Researcher: The target is a pyridoxamine 5'-phosphate oxidase N-terminal domain-containing protein from Chloroflexota.

Target sequence: MAGTSRDSRCEGRQIERETRMVELPKSHLDLINGANVVALSTVMPNGQPQTTPVWCNRHGEFIYINVMKGFRKEKNMRLNPRVTILAYDPKNVLRNIEIRGCVIEMTEEGAVEHNDELARLYLGKSDARFFGDAVPAKLAARYTPVRVKIAPTHVRVEG

Starting binder: MDEFSKKLLKAYKEIFGDVPEEKEKEIKEALSKAGLTPEEAFEVIVELYKEEYKKNPDAYMIAVEFLREEFDI

Structure prediction before any mutation:
């Protein structure tokens, strides 16, 4: 049968052991490394893109986000690991970076600590806790953070 | 207020924290209008809180997401 999909960058979630990842251009890393809110697109079960603003950070070649277990975007990424991140300079929207990527890990391990790392970055408070400073602390008993590791597979910059 | 609006206000207070008494009265009055859809009730609550949250837009973004997820709106 001809016409099978050839997007091997997300197949089997084995991208970490392959050399198909792309490096993010240094000229635009500030848009991913800083307290810049980014747009995350995930794919719903019916194929509809869902786009929401999220916090993110970067360690090494990977982009990390944090979501709560059971959220729509969390479920979307478990079913379809293909995601897109758009970040633009809020003072100059013509300066932007689009990152197409693959979710290669979703884990509860270390996710509370990662969520606090994001809270410190985005809230500008060195002792910030996500539960406590972003939302009331009592919600920690109700929500389970999930750390999402994204491997870039295609990148495009402007400005 | 109908039962959906009561649940929505309760969740709002859990997620956004304590609300000044004057603001809560304003929210209850707005939610008491007849015929609100769930989406309209949500917009009432978010709009009335918007001024308090302008001081910290990132936390506002997070709290609104939590609220939307609770009611699938």
């Amino acid at each position: 049968m001809a016409g099978t999909s050839r997007d091997s960058r997300c197949e089997g979630r084995q991208i970490e052991r392959e050399t198909r990842m792309v490096e993010l251009p240094k000229s635009h890393l500030d848009l991913i490394n800083g307290a810049n809110v980014v747009a995350l697109s995930t794919v719903m079960p019916n194929g509809q893109p869902q786009t929401t603003p999220v916090w993110c950070n970067r360690h090494g070649e990977f982009i990390y986000i944090n979501v709560m277990k059971g959220f729509r975007k969390e479920k979307n990424m478990r079913l379809n690991p293909r995601v897109t991140i758009l970040a633009y300079d809020p003072k100059n929207v013509l300066r932007n970076i689009e990152i197409r990527g693959c979710v290669i890990e979703m884990t509860e391990e270390g996710a509370v600590e990662h969520n606090d790392e994001l809270a410190r970055l985005y809230l500008g408070k060195s002792d910030a806790r996500f539960f406590g400073d972003a939302v009331p602390a009592k919600l920690a008993a109700r929500y389970t953070p999930v750390r999402v590791k994204i491997a870039p597979t295609h990148v495009r910059v402007e400005g | 207020m109908d039962e959906f609006s009561k649940k929505l206000l309760k969740a709002y207070k859990e997620i956004f924290g304590d609300v000044p008494e004057e603001k809560e009265k304003e929210i209850k009055e707005a939610l008491s209008k007849a015929g609100l859809t769930p989406e309209e009730a949500f917009e009432v609550i978010v709009e009335l809180y918007k001024e308090e949250y302008k001081k910290n837009p990132d936390a506002y973004m997070i709290a609104v997401e939590f609220l939307r997820e609770e009611f699938d709106i």

Modeller: All structures and binding effects here are computed predictions, not experimental measurements.

Researcher: The first round makes I15L and N56L. Binder Ile15 rests on target Leu139, and Asn56 grazes target Leu123. Is the pair expected to enhance or reduce affinity?

Modeller: Expected to do neither, so the starting design remains the baseline. Leu15 keeps the same hydrophobic contact, while Leu56 finds no steady partner.

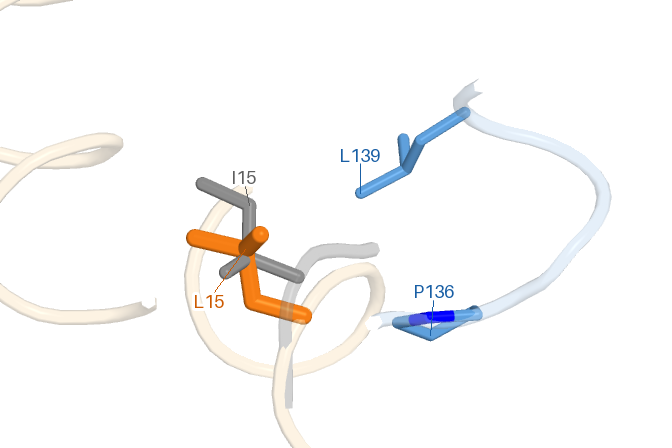
I15L beside target Pro136 and Leu139, with the old side chain gray, the new one orange and target residues blue. Here and below, any dashes link polar atoms that lie close in one sampled model; the discussion ignores those that don't recur across predictions.

Researcher: Binder Glu14 forms a salt bridge with target Arg142, and Phe66 sits against target Met68, Phe71, Phe130 and Tyr143. Will E14V with F66N engage the target more strongly?

Modeller: No, far less strongly in the prediction, with no reliable placement. Losing a charge pair and putting a polar amide among hydrophobic residues could both hurt.

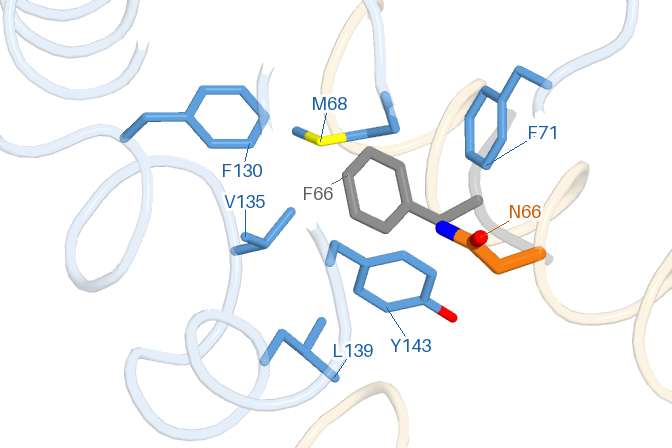
F66N among target Met68, Phe71, Phe130, Val135, Leu139 and Tyr143.

Researcher: What do A59S and M61K do to affinity? In binder helix 4, Ala59 touches target Ala134, and Met61 lies on target Val37, Pro53 and Trp55.

Modeller: They raise predicted affinity and become the baseline. The binder shifts: Ser59 brushes target Pro136, and Lys61 has no steady contact. Binder Ile62 trades target Trp55 and Phe130 for Val135, while Ile15 gains target Arg142 and a backbone hydrogen bond to Lys138. The new seating may explain the gain, but neither substitution is isolated.

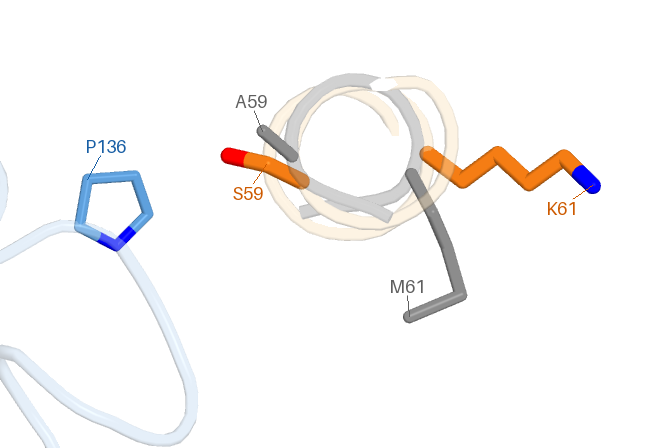
M61K and A59S with target Pro136, the old binder laid onto the new pose.

Researcher: Consider D58K with E70D. Binder Asp58 now has no steady partner, while Glu70 pairs with target Arg142 and hydrogen-bonds to Tyr143. Is binding raised, lowered or preserved?

Modeller: Lowered, as modelled. Lys58 stays unengaged and Asp70 keeps both interactions, but binder Glu69 loses several hydrogen bonds. The shorter acid may pull its neighbour out of position.

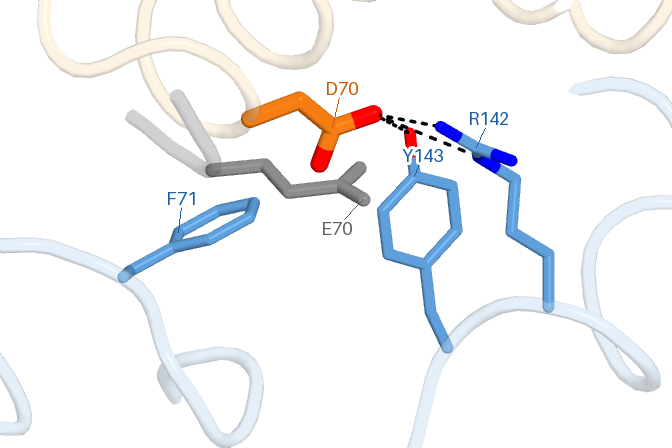
E70D with target Phe71, Arg142 and Tyr143.

Researcher: Rank E14P, at the helix 1 salt bridge to target Arg142, against the baseline.

Modeller: The baseline is predicted to bind more strongly. Pro14 touches that arginine but cannot pair with its charge, and binder Ile15 loses its backbone hydrogen bond. Proline may also distort the helix.

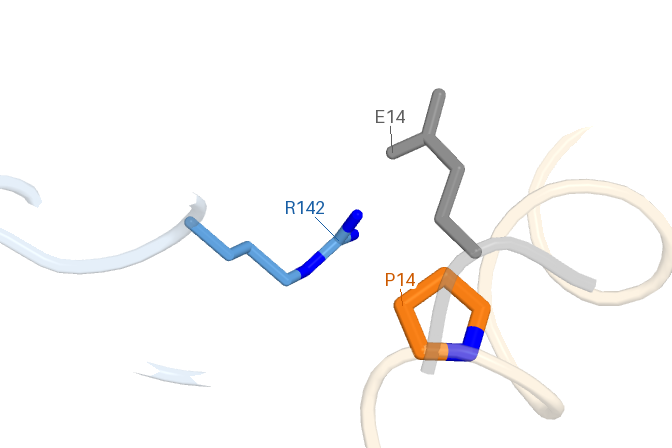
E14P beside target Arg142.

Researcher: Binder Phe66 occupies the hydrophobic patch, and the binder's own Phe71 just reaches target Arg142. Are F66R and F71I expected to enhance or reduce affinity?

Modeller: Expected to reduce it greatly, leaving no dependable pose. Burying arginine's charge in that patch is a plausible cause, though F71I may contribute.

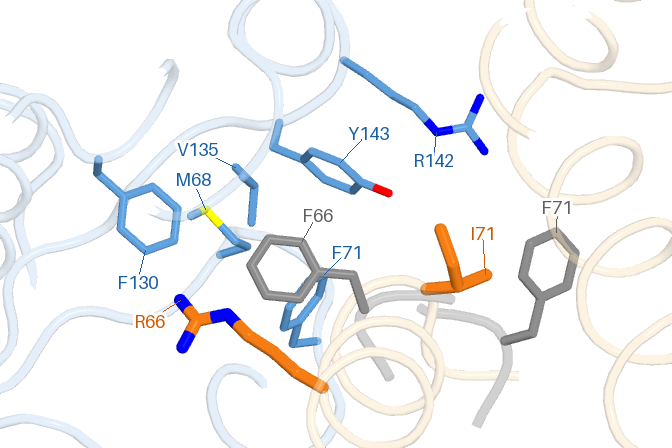
F66R and F71I with target Met68, Phe71, Phe130, Val135, Arg142 and Tyr143.

Researcher: Will F16D with F66I strengthen engagement? Binder Phe16 skims target Lys138, and Phe66 again starts in the patch.

Modeller: No, predicted binding is far weaker and the placement uncertain. Asp16 might disrupt the binder's own packing, and isoleucine, though hydrophobic, branches near the backbone and may fit poorly.

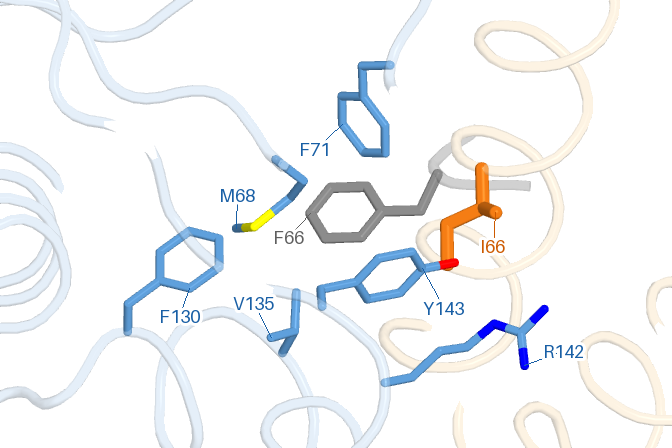
F66I with target Met68, Phe71, Phe130, Val135, Arg142 and Tyr143, the variant laid onto the earlier pose.

Researcher: What do S59L and E70G do? Binder Ser59 brushes target Pro136, and Glu70 holds target Arg142 and Tyr143.

Modeller: They reduce predicted affinity. Leu59 settles onto the proline, but Gly70 only grazes target Phe71. Losing the salt bridge and hydrogen bond probably outweighs the added packing.

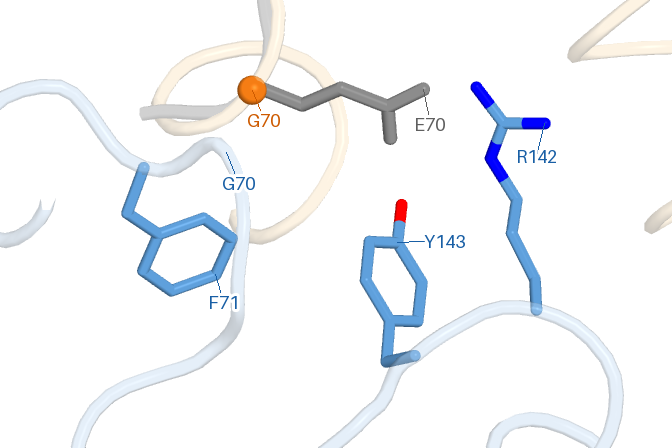
E70G with target Gly70, Phe71, Arg142 and Tyr143.

Researcher: Consider F66I with E69W. Beside Phe66 and its patch, binder Glu69 lies against target Phe71 and Lys73, hydrogen-bonding to Gln50 and the backbone of Arg72 and Lys73. What happens to binding?

Modeller: It drops sharply in the prediction. Ile66 misses target Met68, and Trp69 touches target Pro53 and Phe71 without any hydrogen bonds. Isoleucine at 66 has now featured in two large losses, suggesting a shape mismatch.

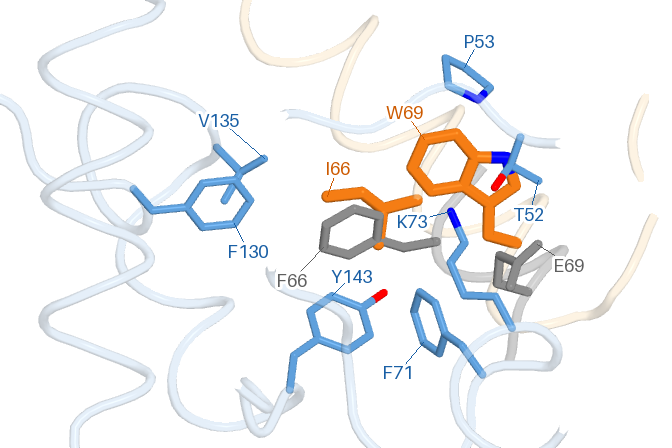
E69W and F66I with target Thr52, Pro53, Phe71, Lys73, Phe130, Val135 and Tyr143.

Researcher: Rank I15L with E69V against the baseline. Binder Ile15 contacts target Lys138, Leu139 and Arg142, and Glu69 has that hydrogen-bond network.

Modeller: They look equivalent in the prediction. Leu15 keeps target Leu139 and Arg142, while Val69 touches only target Phe71. The network appears dispensable, although extra packing by binder Ile62 and Phe66 may compensate.

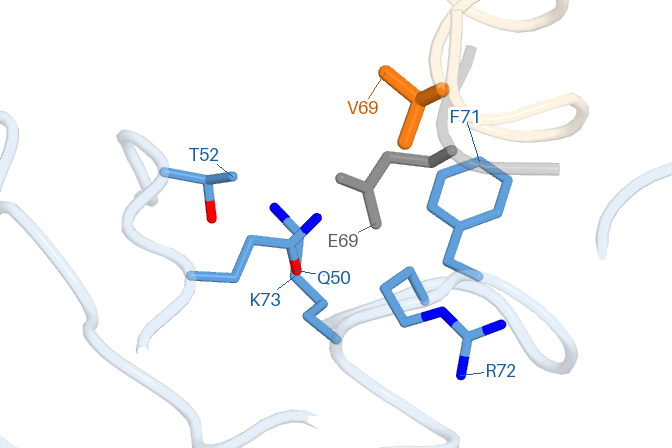
E69V with target Gln50, Thr52, Phe71, Arg72 and Lys73.

Researcher: Binder Phe71 makes only glancing contact with target Arg142. Is F71K expected to enhance or reduce affinity?

Modeller: Expected to reduce it greatly, with no trustworthy pose. So light a contact doesn't explain this. Perhaps the position supports the binder's fold, or lysine is repelled by the arginine.

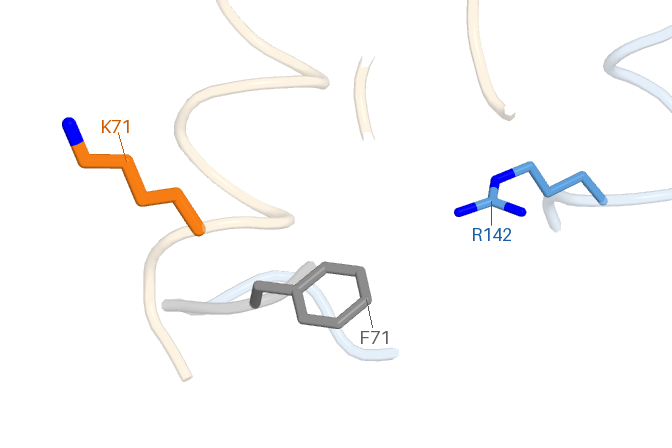
F71K beside target Arg142.

Researcher: Will E69Q with E70Y engage more strongly? Binder Glu69 bonds to target Gln50, Arg72 and Lys73, and Glu70 to target Arg142 and Tyr143.

Modeller: No, far less strongly as computed, and the placement is unreliable. Both charges vanish from a positive surface. Since valine was tolerated at 69, bulky Tyr70 is the likelier cause.

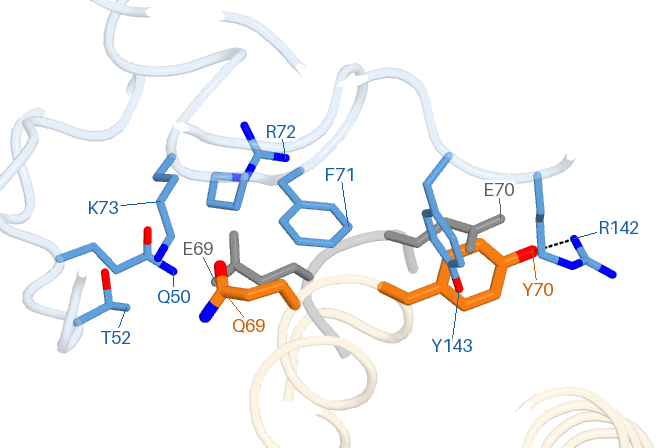
E69Q and E70Y with target Gln50, Thr52, Phe71, Arg72, Lys73, Arg142 and Tyr143.

Researcher: What do I62L and E69M do? Binder Ile62 rests on target Val135, and Glu69 still has its network.

Modeller: They leave predicted affinity about unchanged. Leu62 adds target Ala134, and Met69 lies along target Phe71 and Lys73. Packing at 69 again seems sufficient.

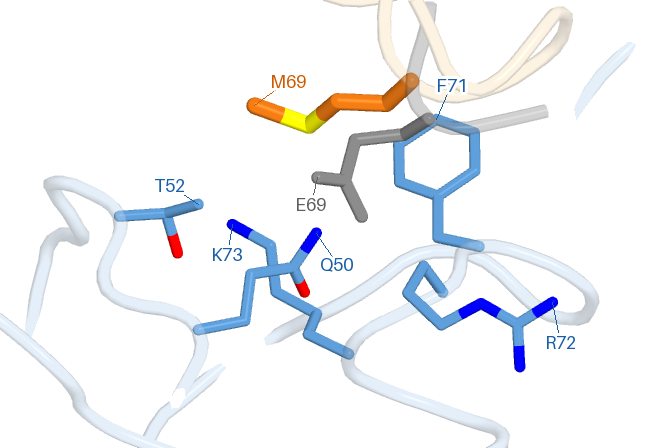
E69M with target Gln50, Thr52, Phe71, Arg72 and Lys73.

Researcher: Consider A11L with E70D. Binder Ala11 grazes target Arg142, which is Glu70's salt-bridge partner. Is binding raised, lowered or preserved?

Modeller: Lowered, by prediction. Leu11 presses against the arginine, while Asp70 keeps target Tyr143 but loses the bridge. Both aspartate variants fall behind, suggesting glutamate's reach matters.

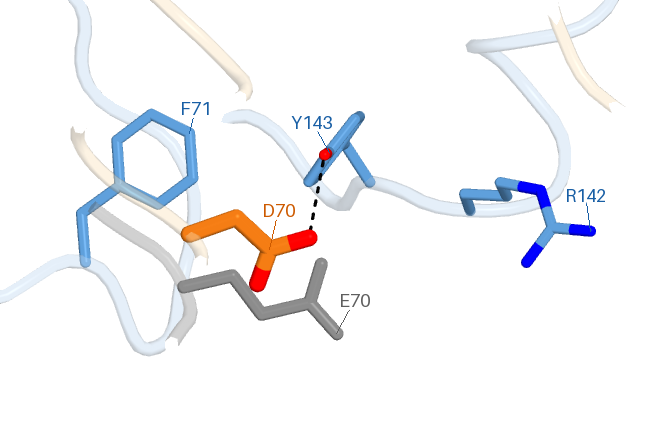
E70D with target Phe71, Arg142 and Tyr143.

Researcher: Rank S59L alone against the baseline, whose Ser59 brushes target Pro136.

Modeller: The variant is predicted to be stronger and becomes the baseline. Leu59 covers target Pro136 and Lys138, probably burying more nonpolar surface, even as binder Glu69 loses hydrogen bonds. This points to E70G as the liability in the earlier pairing.

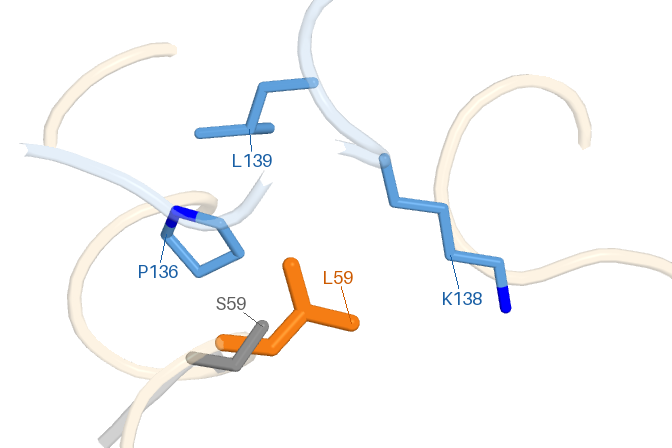
S59L with target Pro136, Lys138 and Leu139, the old binder laid onto the new pose.

Researcher: Are F66L and F71L expected to enhance or reduce affinity? Binder Phe66 now touches target Val135 and Leu139 as well as its patch, and binder Phe71 grazes target Arg142.

Modeller: Expected to enhance it, and both are kept. Leu66 retains target Met68, Phe71, Phe130 and Tyr143, while Leu71 has no steady contact. The binder shifts, bringing its Leu59, Tyr60 and Ile62 onto target Val135, Pro136 and Trp55, respectively. Leucine, branching farther out than isoleucine, may seat better, though the credit is shared.

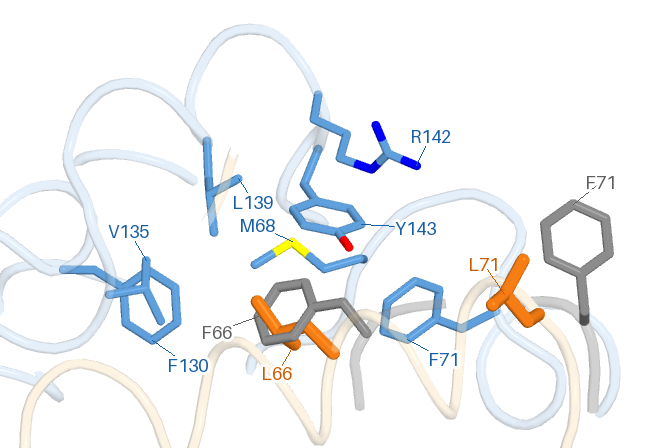
F66L and F71L with target Met68, Phe71, Phe130, Val135, Leu139, Arg142 and Tyr143.

Researcher: Which design is best overall?

Modeller: This last one, carrying A59L, M61K, F66L and F71L. It has a confidently modelled interface and far stronger predicted binding than the start.

Final binder: MDEFSKKLLKAYKEIFGDVPEEKEKEIKEALSKAGLTPEEAFEVIVELYKEEYKKNPDLYKIAVELLREELDI

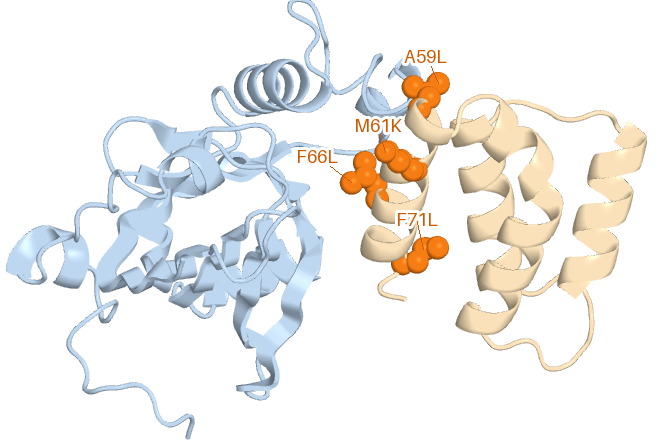
The final complex, with the target pale blue, the binder pale orange and side chains differing from the start as orange spheres.

Researcher: What does this target want from a binder?

Modeller: The predictions favor a hydrophobic helix face flanked by acids. Binder Leu66 fills the patch of target Met68, Phe71, Phe130 and Tyr143. Binder Leu59, Tyr60, Ile62 and Ala63 cover target Val135 and Pro136, and isoleucine or leucine at 15 meets target Leu139. Glutamates at 14 and 70 pair with target Arg142, and binder Asp72 with target Arg72, while position 69 tolerates valine or methionine.

They disfavor proline at 14 and lysine at 71. On evidence from paired substitutions, they also disfavor asparagine, arginine or isoleucine at 66, and shortening or neutralizing Glu70.